The target is 6-carboxy-5,6,7,8-tetrahydropterin synthase.

Target sequence: MWEISKEFDFCYGHRVWSQSLNIEFSLDGCLMCRHLHGHQGKVIVYLKSDKVKDGMVTDFKHLNWFKKFLDDILDHKFIIDINDPLFSTLLPMIDKKDLIDFEEGYKTVNLKGFQNELLELYESYIIVNFVPTSENISEWLLKIVQEKMNKIDVKVSKIEFLETPKSKSTFYARS

Starting minibinder sequence: GPATLSNEEKADINLQVIRSRKRRGKGNFSDPQERADLLDEILARLEVELRAAERRQRREERRRQ

The two are predicted to dock like this:
């Protein structure tokens, strides 16, 4: 079995809100637990095969779409859970039914009718349907990569996601 | 029930904080930590306004009794 990998960088902000049953999910309680962080993140995609073709598991150029996805979609964005108790507080004029859905499983704000500073604020959000921990982000990114690479019969082994140089989450593809 | 802020009041506070931070040279949305700090300041400001709204509501309730 051979395994190859490629590293990608992107920076992001996120809010990891508490799902504890011991914490009241009122506006007051949520304001006490802010949990707002910015990171210079790293993603490592691992591909595997039992065989090589022309001496390769696959050509690394087949991951160029993922670099573009990170650069164009996630880089310099703030990731927020649609179910975050502070969603309506941090996005006060946004109706959840008007969000724009994408096949990768994220949503963006419909920017129609916003100008200036509000436009700048709202275009910087990426909305997901999970608490955006490094563990959940790594799982999400693996699903995106796995779906795309399946189309060319390339197997994903795992995704490593580093929020900092010393903090890594790994999600393994299921066998 | 607890005091609340309207969507318009929340949006105005967002704008005030964004504009204030940009005047201070701290409104770089491209920097992830400045983006997080911006939202943190918005939440801090919203908490102050929510507390003020609660105090007004309690005063009005007492006057009605």
């Amino acid at each position: 079995m051979w395994e190859i990998s490629k590293e990608f960088d992107f920076c992001y902000g996120h809010r990891v809100w508490s799902q504890s049953l011991n914490i009241e999910f009122s506006l007051d309680g949520c304001l006490m637990c802010r949990h707002l962080h910015g990171h210079q993140g790293k993603v490592i995609v691992y591909l595997k095969s039992d065989k090589v073709k022309d001496g390769m598991v696959t050509d690394f150029k087949h991951l160029n779409w993922f670099k573009k996805f990170l650069d164009d979609i996630l880089d310099h964005k703030f990731i927020i859970d649609i179910n975050d108790p502070l969603f309506s507080t941090l996005l006060p004029m946004i109706d959840k039914k008007d969000l724009i859905d994408f096949e990768e499983g994220y949503k963006t704000v419909n920017l129609k009718g916003f100008q200036n500073e509000l436009l700048e604020l709202y275009e910087s959000y990426i909305i997901v349907n999970f608490v955006p921990t490094s563990e959940n982000i790594s799982e999400w990114l693996l699903k995106i990569v796995q779906e795309k690479m399946n189309k060319i019969d390339v197997k994903v082994s795992k995704i490593e996601f580093l929020e900092t140089p010393k903090s890594k989450s790994t999600f393994y593809a299921r066998s | 029930g607890p005091a609340t802020l309207s969507n318009e009041e929340k949006a105005d506070i967002n704008l005030q904080v964004i504009r204030s931070r940009k005047r201070r040279g701290k409104g770089n949305f491209s920097d992830p930590q400045e983006r997080a700090d911006l939202l943190d300041e918005i939440l801090a400001r919203l908490e102050v306004e929510l507390r003020a709204a609660e105090r007004r509501q309690r005063r009005e309730e007492r006057r009605r009794q």

All structures and effects on binding described here are computational predictions rather than measurements.

## Round 1: L15E/L43A

Binder L15, on the first helix, lies against target E117 and L118. Binder L43, on the second, touches target L31, R34, L86 and L90.

The predicted effect of L15E/L43A on binding is strongly unfavorable. The variant cannot be placed on the target with confidence, and the starting design is kept. Glutamate may be repelled by target E117, while alanine may leave a gap among the leucines.

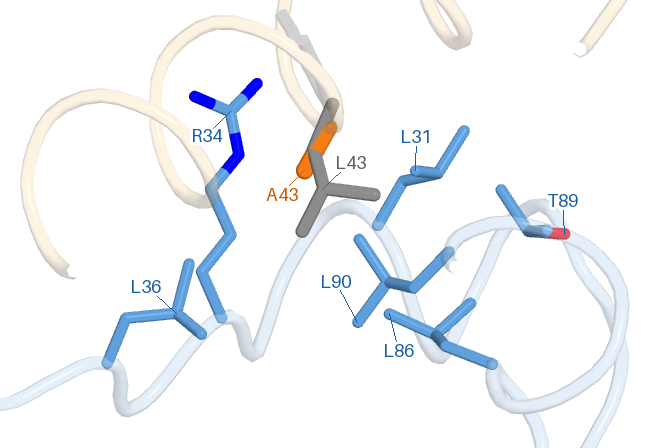
L43A is overlaid on the earlier pose near target L31, R34, L86 and L90, with the old side chain gray, the new one orange and target residues blue. The close-ups each come from a single predicted structure, whose polar contacts are dashed; some don't hold up in repeat predictions, and the text doesn't count them.

## Round 2: F29R/L46T

Binder F29, in the loop between the helices, rests against target E120 and L121. Binder L46, on the second helix, only grazes target T89.

The takeaway for F29R/L46T is that predicted binding deteriorates sharply. No reliable pose emerges, and the pair is dropped. Arginine may cover target L121 poorly, and threonine is less suited to a helix than leucine, so either could be responsible.

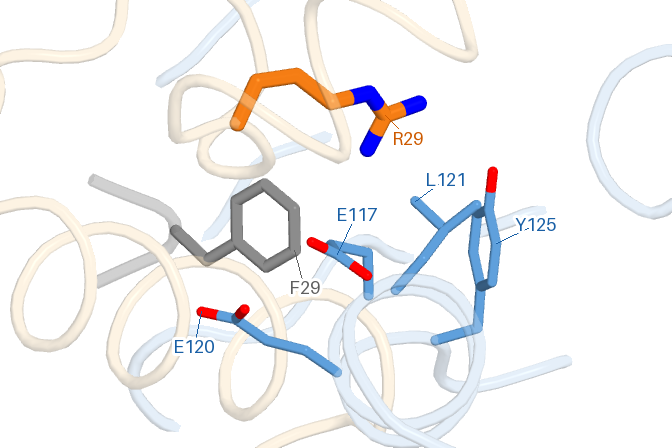
F29R is overlaid on the earlier pose beside target E120 and L121.

## Round 3: L39Y

Binder L39, on the second helix, sits among target L36, F78, L90 and Y125.

L39Y is expected to lower affinity for the target greatly. The model finds no convincing arrangement of the complex, and leucine stays. This hydrophobic pocket probably has too little room for tyrosine's rigid ring, and burying its hydroxyl could add a further cost.

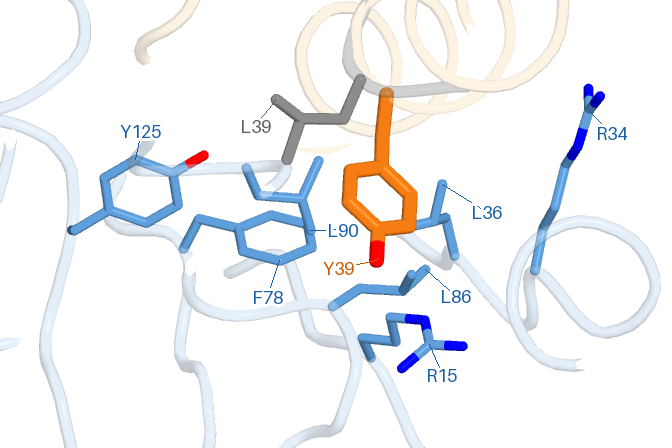
L39Y is overlaid on the earlier pose among target L36, F78, L90 and Y125.

## Round 4: K10I/R35L

Binder K10, on the first helix, contacts target P92. Binder R35, on the second, lies against target F78.

If K10I/R35L is made, binding is likely to be better, and this variant becomes the best design so far. Binder I10 touches target T89 as well as P92, and binder L35 retains the contact with F78, although binder P32 loses touch with target G38. Both substitutions replace a flexible, charged side chain with a hydrophobic one, which plausibly suits these nonpolar partners. Their separate contributions are unknown.

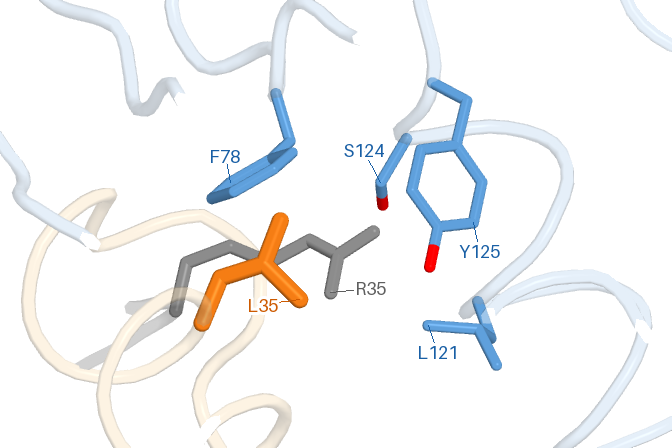
R35L is shown with target F78, L121, S124 and Y125.

## Round 5: L15A/K22N

In the current model, binder L15 touches target L118. Farther along the first helix, binder K22 contacts target E117 and forms a salt bridge with E120.

If L15A/K22N is introduced, binding is predicted to weaken severely. The binder's position becomes uncertain, and neither substitution is retained. Alanine offers little surface to target L118, and neutral asparagine cannot form the salt bridge; either loss might loosen the first helix.

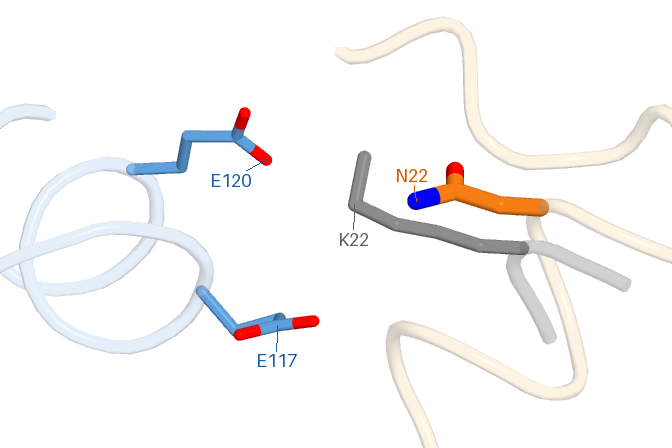
K22N is shown with target E117 and E120.

## Round 6: A36F/L43A

Binder A36, on the second helix, fits against target L36 and H37. Binder L43 contacts target L31, L86 and L90.

In the A36F/L43A variant, modelled recognition of the target is far poorer. There is no dependable pose to inspect, and the pair is set aside. Phenylalanine may crowd a close approach to the target, but L43A also appeared in round 1 and could account for the decline alone.

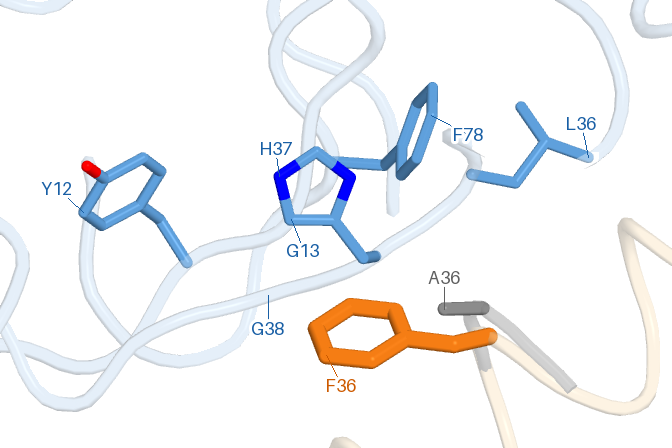
A36F is shown near target L36, H37, G38 and F78.

## Round 7: I18S/Q33H

Binder I18, on the first helix, leans on target E117 and L121. Binder Q33, on the second, makes a hydrogen bond to the backbone of target G38.

The computed effect of I18S/Q33H on binding is very unfavorable. The complex cannot be modelled confidently, so both original residues stay. Serine would remove hydrophobic cover from target L121, and histidine may lack the geometry for glutamine's hydrogen bond.

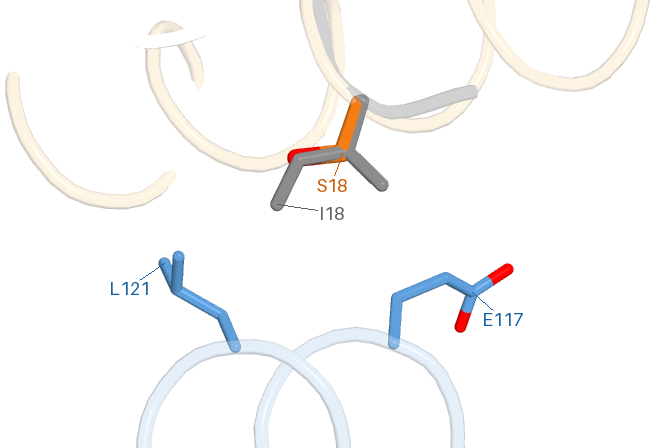
I18S is overlaid on the earlier pose beside target E117 and L121.

## Round 8: N14Q

Binder N14, on the first helix, touches target P92.

For N14Q, the takeaway is that predicted binding improves, making this the best design so far. Q14 still touches target P92 and adds hydrogen bonds to target Y122 and the backbone of L90. The extra methylene probably brings the amide within reach of these partners.

Nearby contacts shift too. Binder N7 regains contact and a backbone hydrogen bond with target P92, and binder E8 meets target M93. Binder I10 and A11 lose their contacts with target T89 and P92, respectively.

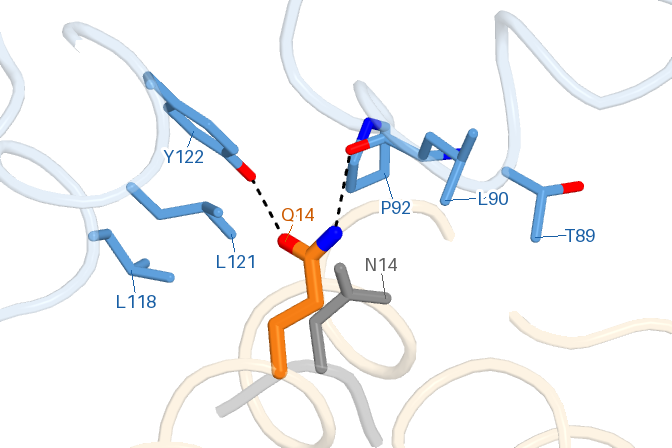
N14Q is shown with target L90, P92 and Y122.

## Round 9: Q33E/L39E

Binder Q33 touches target G38 and hydrogen-bonds to its backbone. Binder L39 nestles against target F78, L90 and Y125.

Q33E/L39E is expected to reduce affinity drastically. No trustworthy pose results, and the pair is discarded. Glutamate at binder position 39 would bury a charge in a hydrophobic pocket. At position 33 it removes the amide's ability to donate a hydrogen bond, which may also matter.

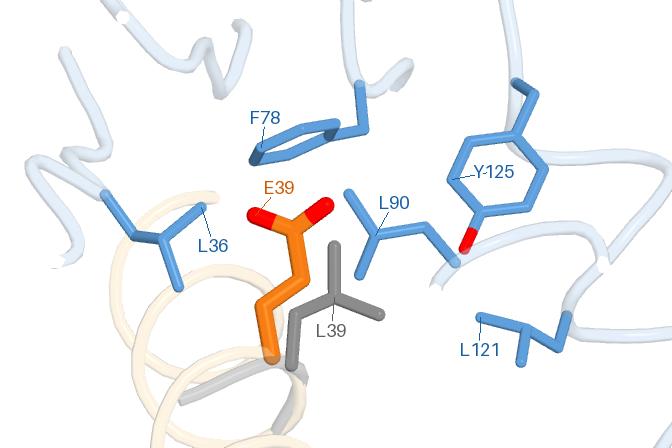
L39E is overlaid on the earlier pose among target F78, L90 and Y125.

## Round 10: L35N

Binder L35, introduced in round 4, rests against target F78.

If L35N is made, binding is likely to be poorer, so leucine is kept. N35 gives up the F78 contact and hydrogen-bonds to the backbone of target H76. Binder I10 and I18 also pick up contacts with target T89 and L118, respectively. Covering the aromatic ring appears to be worth more than these gains: a new hydrogen bond need not repay the loss of hydrophobic contact.

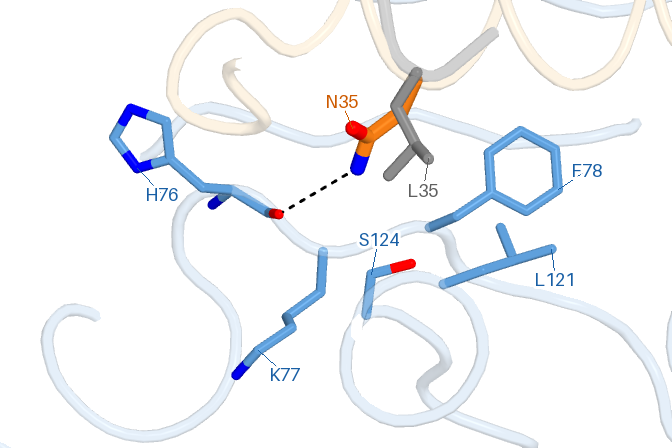
L35N is shown with target H76, K77 and F78.

## Round 11: A36G/D40A

Binder A36 contacts target L36 and H37. One helical turn later, binder D40 lies against target R34 and forms a salt bridge with it.

With A36G/D40A introduced, binding is predicted to weaken, and the pair is not carried forward. Binder G36 only brushes target L36, while binder A40 touches target C33 and has no salt bridge. Other losses include binder Q33's hydrogen bond to target G38 and binder L43's contact with target R34. The missing charge pair, reduced packing and glycine's tendency to destabilize helices could all contribute.

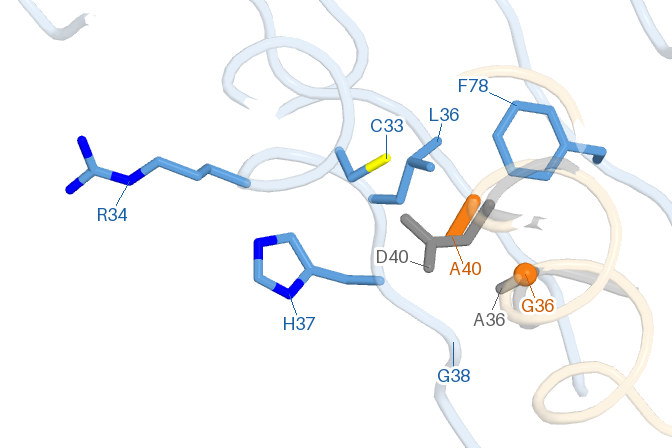
A36G and D40A are shown with target C33, R34, L36 and H37.

## Round 12: P32V

Binder P32, near the start of the second helix, touches target C11 and Y12.

In the P32V variant, modelled recognition of the target is essentially intact, and proline remains in the best design so far. Valine keeps both contacts and adds target G38 and H76. Binder Q14 gains a hydrogen bond to the backbone of target T89, but binder L39 and L43 both lose contact with target L90. These changes may offset each other, and the site seems to accept either compact side chain.

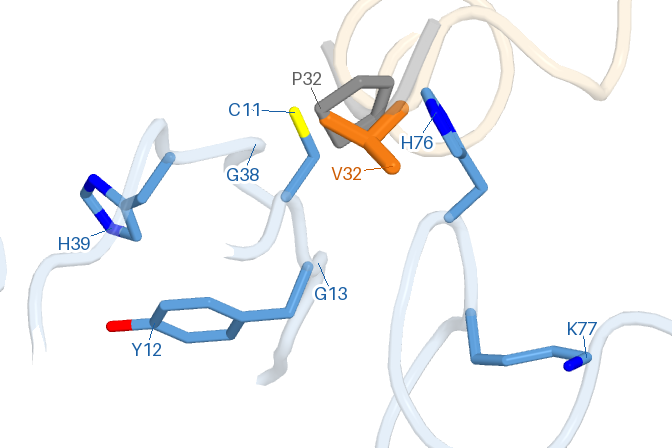
P32V is shown with target C11, Y12, G38 and H76.

## Round 13: S30T/P32W

Binder S30, in the loop, hydrogen-bonds through its backbone to target H76. Binder P32 sits against target C11 and Y12.

The predicted effect of S30T/P32W on binding is unfavorable, and neither substitution is kept. T30 preserves the hydrogen bond. W32 touches target C11, G38 and H39 but leaves Y12. Binder L35 and L43 gain contacts, while binder Q33 loses its hydrogen bond and binder A36 and L39 part from target L36 and L90, respectively. The bulky tryptophan may displace the second helix, though threonine's role cannot be separated out.

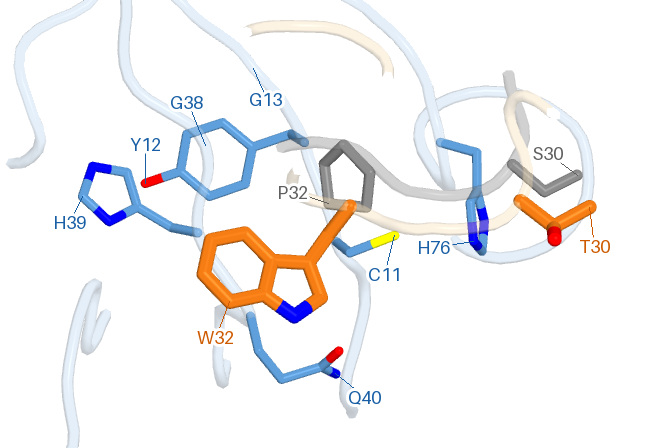
S30T and P32W are shown with target C11, Y12, G38, H39 and H76.

## Round 14: A36K/I42L

Binder A36 lies close against target L36 and H37. Binder I42, on the same helix, makes only marginal contact with target L121.

The takeaway for A36K/I42L is a steep deterioration in predicted binding. The variant has no well-defined pose and is dropped. I42L is the more conservative change, so suspicion falls on lysine, which may be too long for the site. That would agree with round 6, although position 36 is never changed alone.

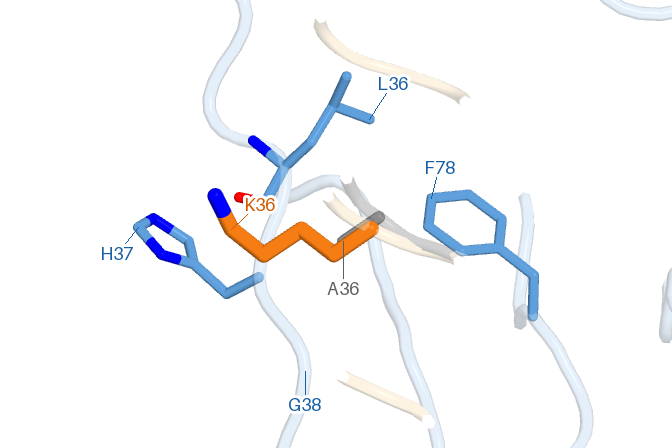
A36K is overlaid on the earlier pose near target L36 and H37.

## Round 15: L15Q/L43Q

Binder L15 now contacts target N116, E117 and L118, while binder L43 contacts target R34, L86 and L90.

L15Q/L43Q is expected to lower affinity substantially, so both leucines stay. Binder Q15 touches only target L118, and binder Q43 touches target T89 and L90. Binder I10 and Q14 gain contacts, but binder N7 and E8 lose their hold on target P92 and M93. Polar amides are probably poor replacements for leucine against these largely hydrophobic surfaces.

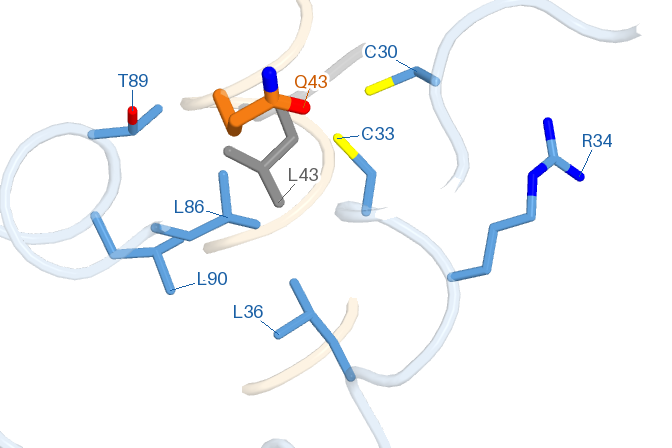
L43Q is shown with target R34, L86, T89 and L90.

## Round 16: S30G

Binder S30 forms a hydrogen bond from its backbone to target H76.

If S30G is made, binding is likely to be comparable, and serine is retained. Binder G30 makes the same hydrogen bond, as threonine did in round 13. Because the interaction uses the main chain, the side chain apparently contributes little.

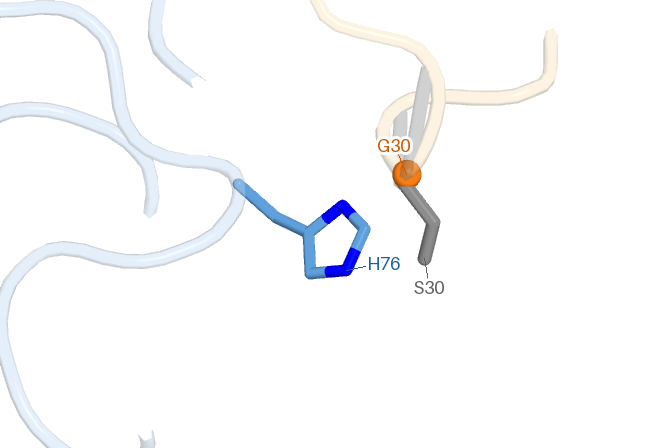
S30G is shown with target H76.

## Round 17: L15V/F29L

Binder L15 touches target N116, E117 and L118. Binder F29 rests on target E120 and L121.

If L15V/F29L is introduced, binding is predicted to improve, giving a new best design so far. V15 keeps target E117 and L118, and L29 keeps target E120 and L121. Binder Q14 gains contact with target L121, while binder E8 and K22 lose contacts with target M93 and E117, respectively. Smaller side chains that remain hydrophobic may let the binder settle more comfortably, but the contacts do not clearly explain the gain or show which substitution supplies it.

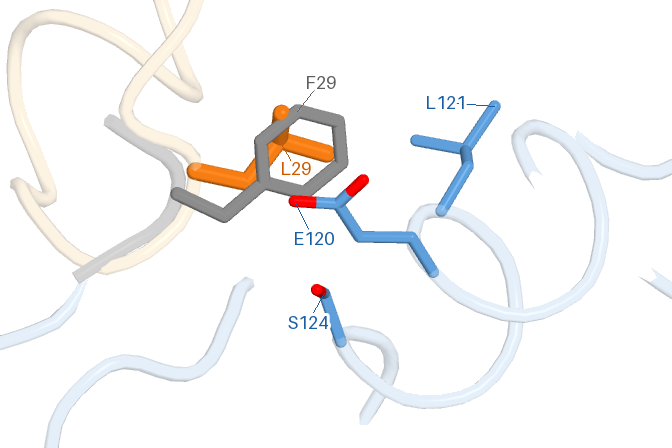
F29L is shown with target E120, L121 and S124.

## What the predictions favor

The best design overall carries K10I/N14Q/L15V/F29L/R35L. Its interface is modelled with confidence, and its predicted binding is far better than that of the starting design.

Final sequence: GPATLSNEEIADIQVQVIRSRKRRGKGNLSDPQELADLLDEILARLEVELRAAERRQRREERRRQ

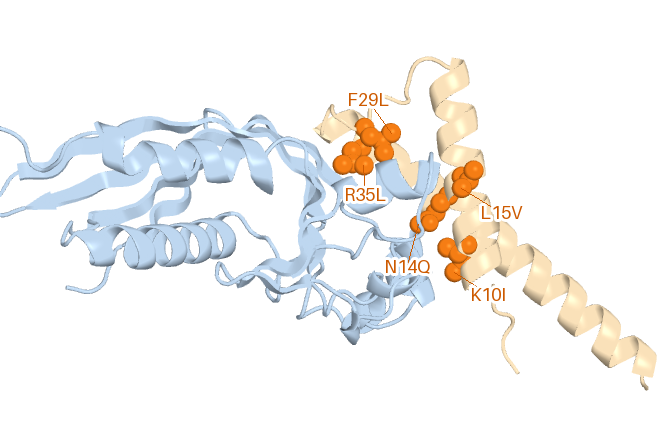
The final complex has the target in pale blue, the binder in pale orange and the side chains that differ from the start as orange spheres.

The predictions favor medium-sized hydrophobic side chains at the heart of the interface. On the second helix, binder L35 covers target F78, binder L39 fits among target F78, L90 and Y125, and binder L43 meets target L31, L86 and L90. Binder V15, I18 and L29 cover the target helix around L118 and L121, and binder I10 touches target P92. Compact residues appear to suit binder positions 32 (proline or valine) and 36 (alanine), while position 30 tolerates losing its side chain.

Polar residues are favored where they reach a specific partner. The clearest case is binder Q14, which hydrogen-bonds to target Y122 and the L90 backbone. Binder N7 and Q33 bond to the backbone of target P92 and G38, respectively. The final model also has salt bridges from binder R19 to target E117, binder K22 to target E120, binder D40 and E47 to target R34, and binder R51 to target D28, although none is tested alone.

Single substitutions argue against tyrosine at binder position 39 and asparagine at 35. Paired substitutions, which are less conclusive, argue against charged or polar residues at 15, 18, 29, 39 and 43, alanine at 15 or 43, bulky residues at 32 or 36, and glycine at 36 combined with loss of the D40 salt bridge.